# Designing a minibinder against a Thermoplasmata exosome protein

The starting design is a 64-residue minibinder whose two helices lie across the strands and loops of an exosome protein from Thermoplasmata. All structures and changes in binding described here are computed, and none has been checked by experiment.

Target: MKLIHNIIVSIFEKKPDNLDIIYDILHYLLPVDFDKEKIDLSHEEVDGLTGDKIHIIKLKTTKNKHNNLLLSNVFNNLSMEDKKLIMEQRESRLNSEGYFFLRLDKDNLFRKKFVLTDGGNCFHFKIKLAAYPATQEQFMNVLERLFIEMGCSLEK

Starting binder: NKKTKKKKEIVKILFKLYEEVEKPWKEEKKKNGGKRVPIPYAKKNDKLEEMILKYVKEIQKEEQ

The predicted pose of the binder on its target:
Amino acid sequence: MKLIHNIIVSIFEKKPDNLDIIYDILHYLLPVDFDKEKIDLSHEEVDGLTGDKIHIIKLKTTKNKHNNLLLSNVFNNLSMEDKKLIMEQRESRLNSEGYFFLRLDKDNLFRKKFVLTDGGNCFHFKIKLAAYPATQEQFMNVLERLFIEMGCSLEK
Amino acid sequence: NKKTKKKKEIVKILFKLYEEVEKPWKEEKKKNGGKRVPIPYAKKNDKLEEMILKYVKEIQKEEQ
């Protein structure tokens, strides 16, 4: 059963020296051959308010095997405290359109430490849940099923 | 073009707001021992990121 339509991982970066490690982390999160598997990876540049360039890197997965691999790598590496926090905040992290959100601290993730954050210095995960019918109740049911599949207890 | 330039300016403003949106939320998080914070700030920041990505995509499409 497909629980996830797609995942978008987004990173905003001002320092071009960090680009290589960002790509390394994306390959760490999704350890497949991006070319062979045709993974949607993009890099855009926009001018910032101070004249700096802002690099916008986006990884999008749509296939069930990639969605599951990416998300299980995140949950397997999160602390139990952070997993519990995500589950406690599930209602507020889920919007009315069936998107579920989390952020990992960028500096810690550069060191391969998975630390939940609410700040802007992050790898941003936007997860579109596959619910039928598309109601808030069904989005929450799918999310709770997803937590179980990620090895997370719904019991506190 | 003029429409694309306006969208680029909007992205710059959105990114500034994105970087600063955490500031008032940090005080509330600190009072709550770094745990269980009001979520409206987190959802607002997620919407800012969503808007930035949307406008960037539109700019790229228009410049092709």

In the binder's first helix, F15 and Y18 rest on target F12, while K12 lies along target residues 47 to 49. In the second helix, D46, E49 and E50 face the target's R103, H124 and K126. R36, in the connecting loop, touches target L85. Each mutant is built from, and compared with, the best design so far.

## Mutant 1: positions 43 and 45

Replacing K with Q at position 43 and N with L at position 45 greatly improves predicted binding. Both lie in the second helix. K43 hydrogen bonds to the backbone of target L94, whereas Q43 bonds to that of S92. L45 gives up asparagine's backbone hydrogen bond to target R103 but packs against both R103 and G119, whose exposed nonpolar surfaces may suit leucine. The two replacements share the credit and are carried forward.

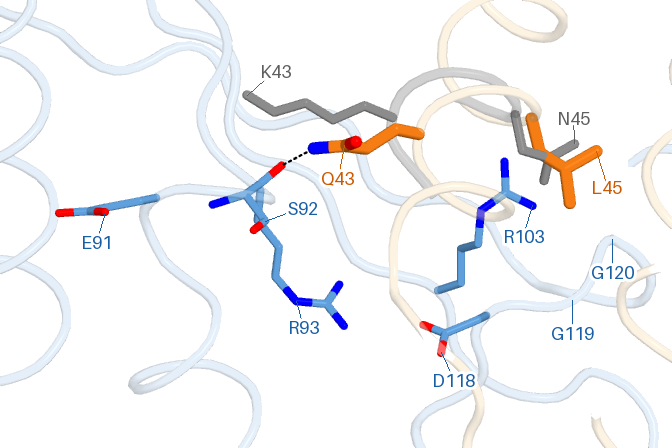
N to L at 45 and K to Q at 43 near target S92, R103 and G119, with old side chains gray, new ones orange and target residues blue. Only one of the repeated predictions is pictured each time, with dashes for its possible hydrogen bonds; a bond that most other predictions lack is treated as absent in the text.

## Mutant 2: positions 19, 22 and 49

With E to D at positions 19 and 22 and E to N at position 49, the design ranks higher. The shorter side chains do similar jobs: D19 pairs with target K14, D22 bonds to the G120 backbone, and N49 bonds to S10 while touching F12 and H124. Like-charge encounters between binder R36 and target R93, and binder E50 and target E97, disappear, which may help. All three replacements are kept.

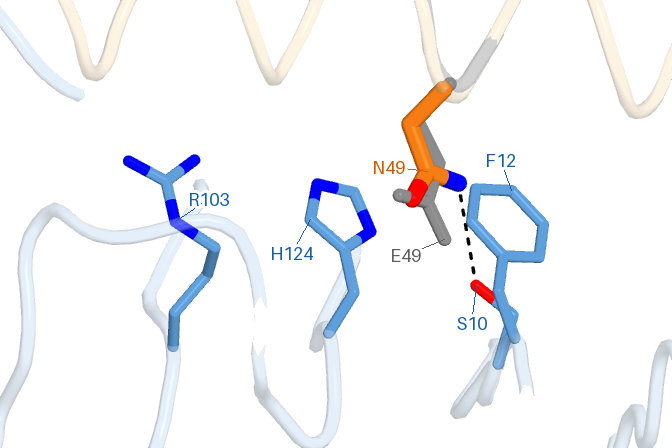
E to N at 49 beside target S10, F12 and H124.

## Mutant 3: positions 25 and 50

W to R at position 25 and E to D at position 50 leave predicted binding essentially unchanged. R25 lies on target D118 and G119, as tryptophan does, and adds a salt bridge to D118. D50 still pairs with target K126 but no longer reaches F101. Gains and losses may cancel, and neither replacement is kept.

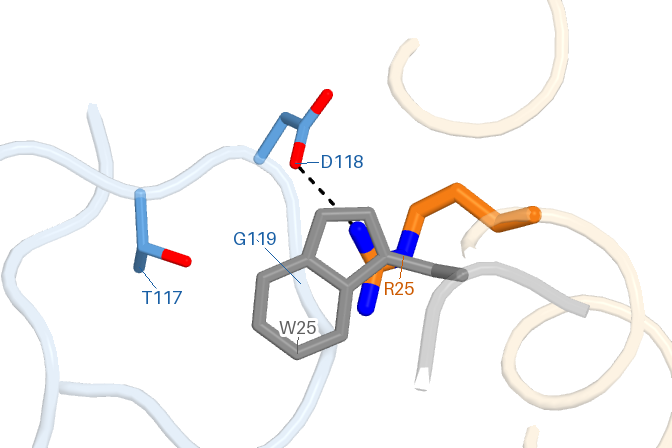
W to R at 25 beside target D118 and G119.

## Mutant 4: positions 11, 45 and 46

Changing V to W at position 11, L to H at position 45 and D to Y at position 46 sharply reduces predicted binding. W11 extends from target V46 to D47. H45 hydrogen bonds to target R103 but leaves G119, and Y46 bonds to R93 while giving up aspartate's links to R103 and H124. Crowding around that arginine is one possible cause. The mutant is discarded.

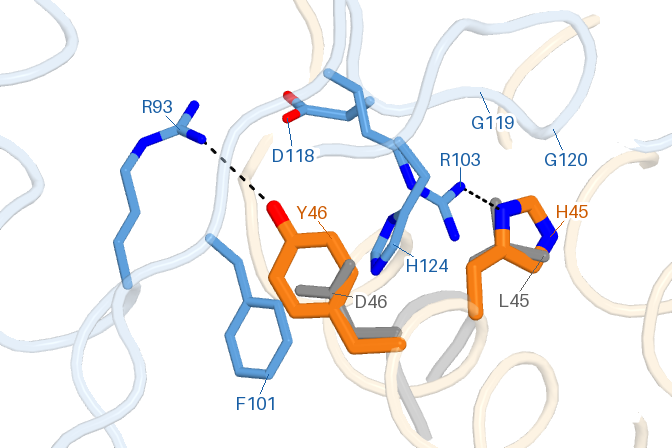
D to Y at 46 and L to H at 45 around target R93, F101, R103 and H124.

## Mutant 5: positions 22, 42 and 56

The combination of D to E at position 22, A to V at position 42 and V to L at position 56 ranks far lower and is dropped. E22 retains the bond to target G120, and V42 still touches D118. L56 stays on target I56 but loses E44, as does binder Q60. Leucine may fit this end of the helix poorly, though its effect is not isolated.

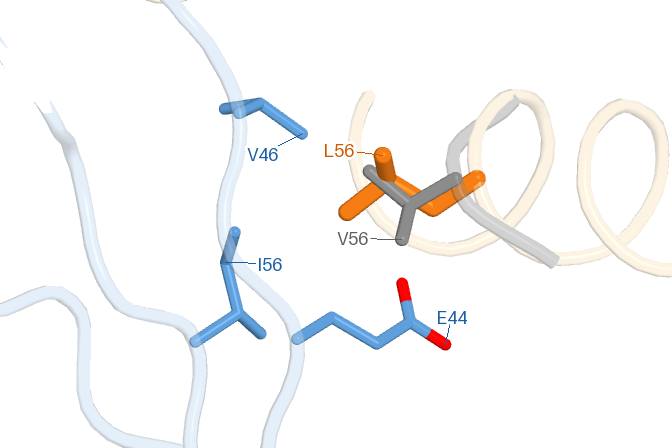
V to L at 56 near target E44, V46 and I56.

## Mutant 6: positions 12, 50 and 60

Predicted binding holds steady with K to R at position 12, E to V at position 50 and Q to E at position 60. R12 adds a hydrogen bond to the backbone of target D47. V50 forfeits the salt bridge to target K126, and E60 brings a like charge near E44. These apparent drawbacks are tolerated together, but nothing is adopted.

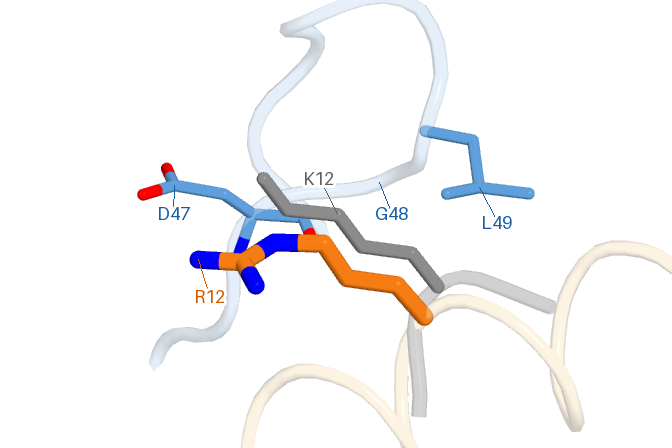
K to R at 12 along target D47, G48 and L49.

## Mutant 7: positions 16, 18 and 22

K to R at position 16, Y to L at position 18 and D to N at position 22 produce a large drop in predicted binding. R16 and N22 preserve the contacts with target L49 and G120, respectively. L18 still meets target F12 but lacks tyrosine's reach and hydroxyl, losing both packing and hydrogen bonding to G120. That is the likeliest explanation, and the earlier residues stay.

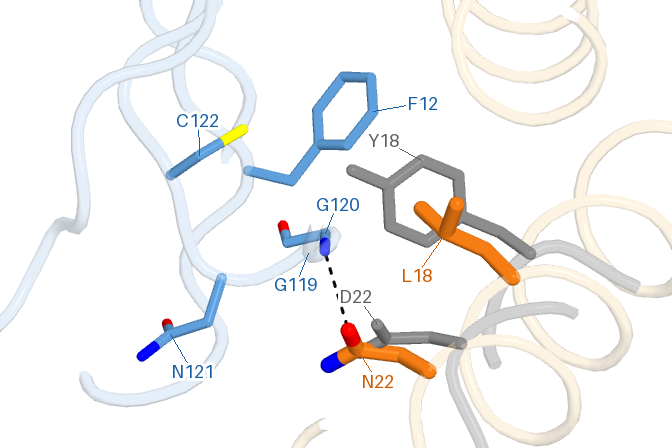
Y to L at 18 and D to N at 22 beside target F12 and G120.

## Mutant 8: positions 16 and 50

After K to A at position 16 and E to D at position 50, the design ranks about the same. A16 only grazes target L49, where lysine packs, and D50 keeps the K126 salt bridge without touching F101. Both lost contacts seem dispensable. The best design so far stands.

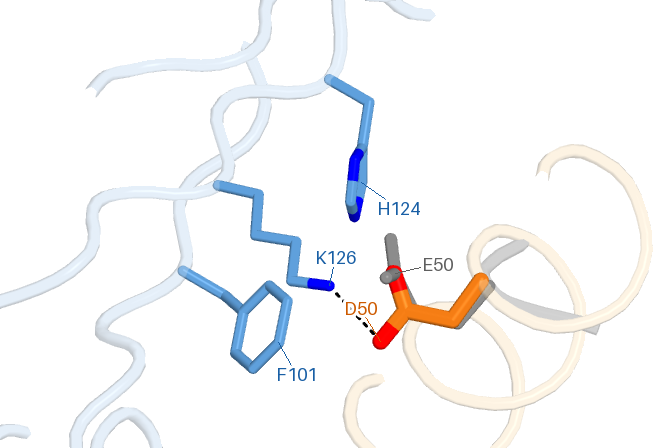
E to D at 50 near target F101 and K126.

## Mutant 9: positions 15, 53 and 56

A mutant with F to T at position 15, L to I at position 53 and V to H at position 56 ranks far lower and is rejected. It has no reliable modelled placement, so its contacts are unknown. Binder F15 ordinarily covers target F12, V46, I54 and I56, with binder L53 on S10 and V56 on E44 and I56. Polar threonine and histidine plausibly disrupt this largely hydrophobic patch.

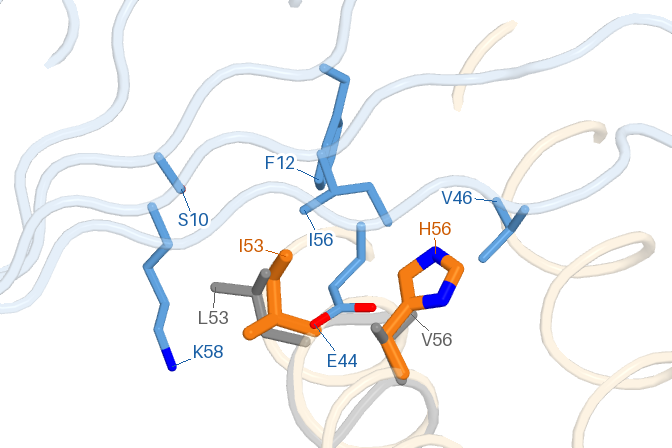
V to H at 56 and L to I at 53, overlaid on the earlier design's pose, near target S10, E44 and I56.

## Mutant 10: positions 11, 36 and 53

V to I at position 11, R to K at position 36 and L to E at position 53 make little difference to predicted binding. I11 remains on target V46. Like arginine, K36 pairs with target D82 and bonds to the L116 backbone. E53 exchanges packing on target S10 for a salt bridge to K126, perhaps an even trade. None is retained.

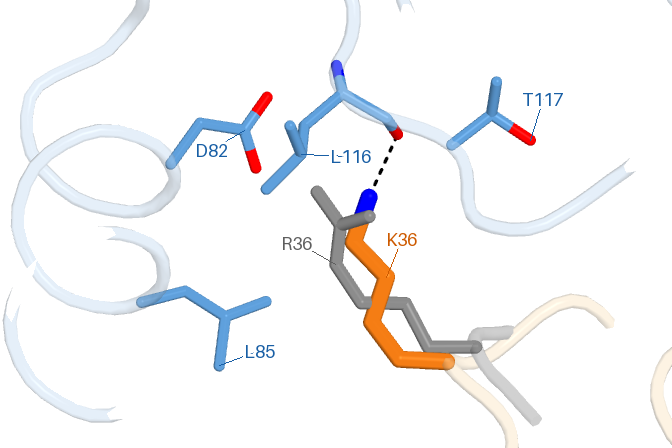
R to K at 36 beside target D82, L85 and L116.

## Mutant 11: positions 12, 15 and 50

Predicted binding is much reduced by K to S at position 12, F to L at position 15 and E to K at position 50. The complex cannot be modelled with confidence, and the mutant is set aside. Serine may be too short to cover target residues 47 to 49, leucine may underfill the patch around target F12, and lysine could repel target K126.

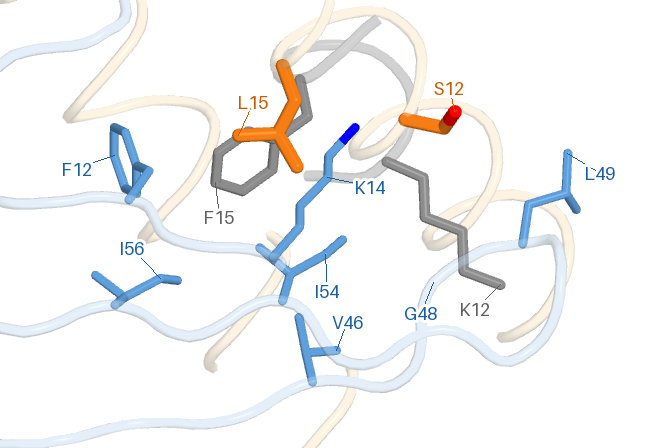
F to L at 15 and K to S at 12 near target F12, L49 and I54.

## Mutant 12: positions 46 and 60

Replacing D with N at position 46 and Q with K at position 60 leaves the ranking level. N46 turns the salt bridge with target R103 into a hydrogen bond and keeps its bond to H124. K60 makes the opposite exchange at target E44, gaining a salt bridge. The effects could offset each other, and the pair is not kept.

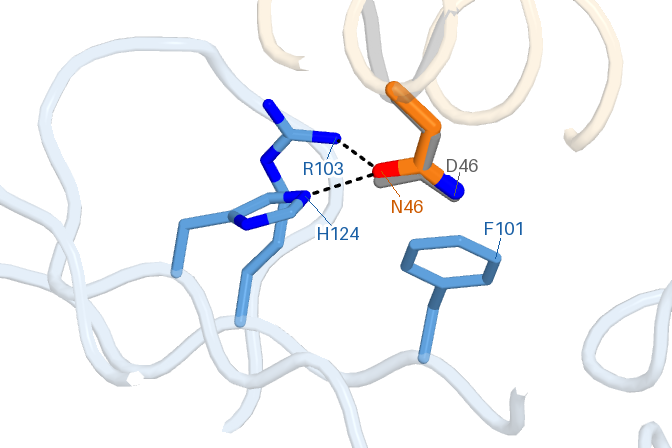
D to N at 46 facing target F101, R103 and H124.

## Mutant 13: positions 12 and 46

With K to M at position 12 and D to N at position 46, predicted binding is unchanged. Methionine covers target residues 47 to 49 as lysine does, and N46 again bonds to target R103 and H124. Charge appears optional at both positions. The best design so far remains in place.

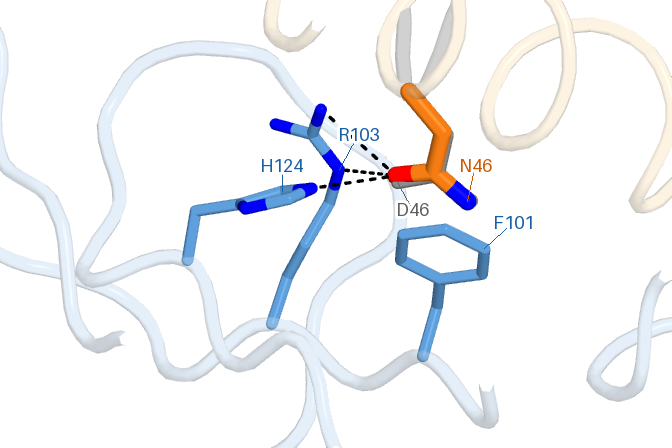
D to N at 46 with target F101, R103 and H124.

## Mutant 14: positions 39, 44 and 60

I to R at position 39, K to A at position 44 and Q to K at position 60 improve predicted binding. Isoleucine only packs on target Q89 and S92, whereas R39 also hydrogen bonds to S92 and pairs with D118, despite approaching the positive R93. Binder position 44 has no lasting contact in either form. K60 pairs with target E44, as it does in mutant 12 without a net gain, so R39 is the more likely contributor. All three go forward.

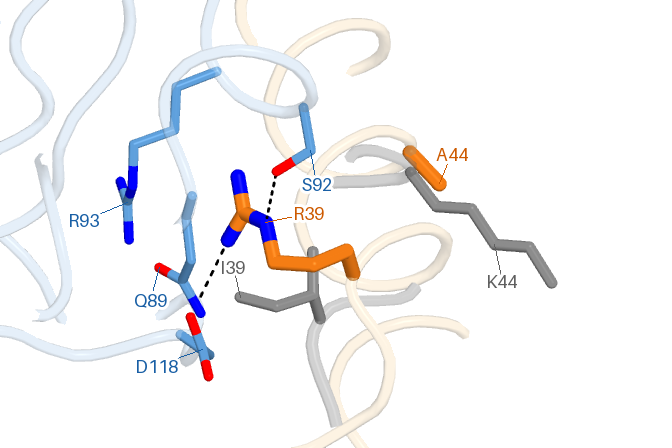
I to R at 39 and K to A at 44, with target Q89, S92, R93 and D118.

## Mutant 15: positions 39, 46 and 53

The design ranks lower with R to A at position 39, D to E at position 46 and L to F at position 53. E46 preserves the links to target R103 and H124, and F53 spreads from S10 onto F12, I56 and K58. A39, however, loses all of arginine's contacts, which may outweigh the added packing. The replacements are discarded.

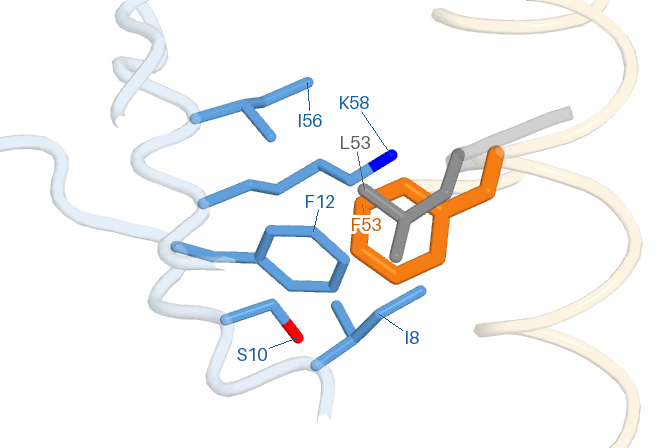
L to F at 53 over target S10, F12, I56 and K58.

## Mutant 16: positions 45 and 46

L to F at position 45 and D to E at position 46 reduce predicted binding. F45 shifts off target R103 toward G119 and G120, while E46 keeps the R103 salt bridge but loses the hydrogen bond to H124. Larger side chains seem to fit less well here, so the binder keeps L45 and D46.

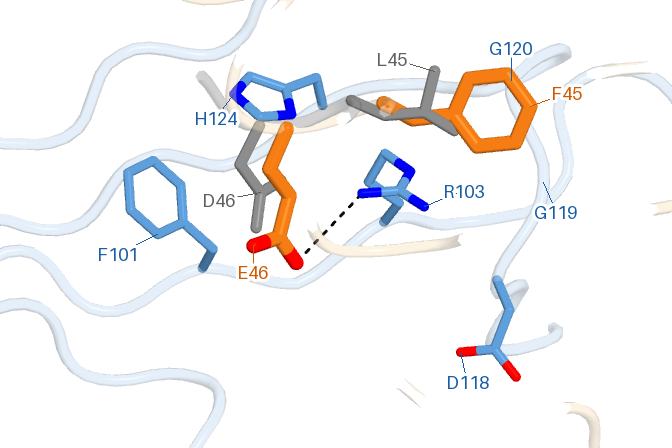
D to E at 46 and L to F at 45 near target R103, G119 and H124.

## Mutant 17: positions 12, 15 and 29

Combining K to Q at position 12, F to M at position 15 and K to I at position 29 lowers the ranking. Q12 adds backbone bonds to target D47 and G48, and binder position 29 stays at the fringe. M15 holds target F12 and I54 but loses V46 and I56, suggesting that it covers the patch less well than an aromatic ring. This mutant is dropped.

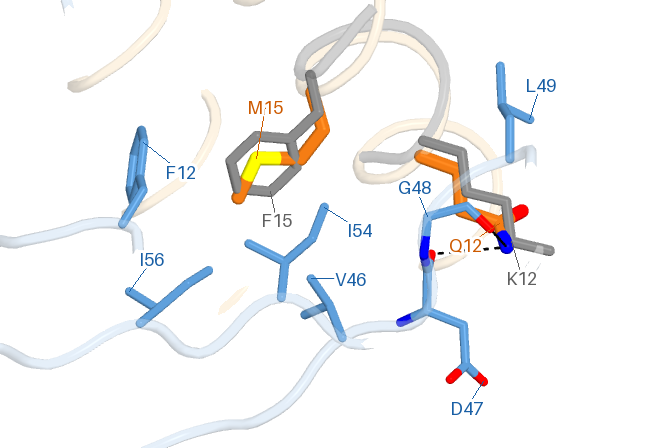
K to Q at 12 and F to M at 15 near target F12, V46, D47 and I54.

## Mutant 18: positions 36 and 52

Predicted binding is reduced by R to I at position 36 and I to M at position 52, and neither is adopted. M52 still rests on target F12. I36 loses arginine's hold on target D82, L85 and L116. Since lysine preserves that hold in mutant 10, a long, positive side chain probably matters in this binder loop.

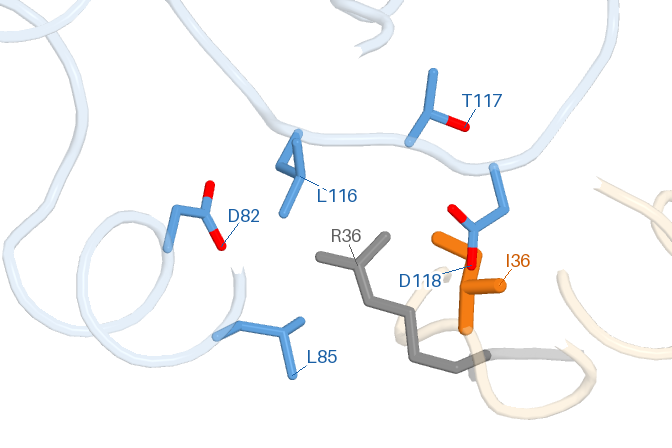
R to I at 36 near target D82, L85 and L116.

## Mutant 19: positions 12, 45 and 53

K to R at position 12, L to V at position 45 and L to A at position 53 give a design that ranks lower. R12 packs as lysine does, but V45 loses target G119 and A53 no longer reaches S10. Binder R36 also slips from target L85 and L116. Thinner packing along the second helix may be responsible, and the mutant is not kept.

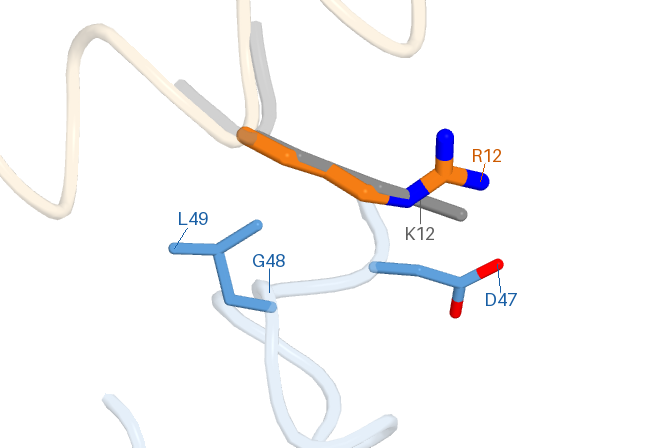
K to R at 12 beside target D47, G48 and L49.

## What the predictions favor

The best design overall is mutant 14, which includes the replacements from mutants 1 and 2. It ranks far higher than the start, and its interface is modelled with confidence.

Final binder: NKKTKKKKEIVKILFKLYDEVDKPWKEEKKKNGGKRVPRPYAQALDKLNEMILKYVKEIKKEEQ

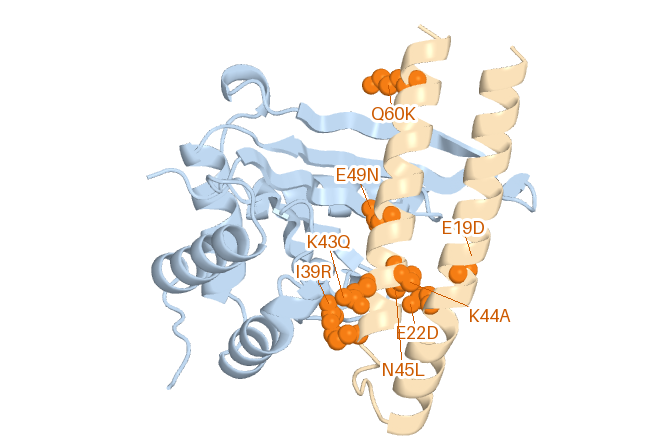
The final complex, with the target pale blue, the binder pale orange and side chains that differ from the start as orange spheres.

Because replacements come in groups, preferences at single positions are inferences. On the first helix, the predictions favor aromatic F15 over the hydrophobic patch around target F12, with Y18 bridging from F12 to the G120 backbone. Short acids at binder positions 19 and 22 suit target K14 and G120.

Long, positive side chains are favored at binder positions 36 and 39, reaching target D82 and D118. Around target R103 and H124, the preferred binder residues are leucine at 45, aspartate or asparagine at 46, and asparagine at 49. Binder Q43 bonds to target S92, V56 fits against target E44 and I56, and K60 pairs with E44. Binder positions 12, 16, 25 and 50 allow some variety.

The changes to avoid are those recurring in mutants with reduced predicted binding or removing their key contacts: loss of the rings at 15 and 18, nonpolar residues at 36 and 39, and bulkier side chains at 45, 46 and 56.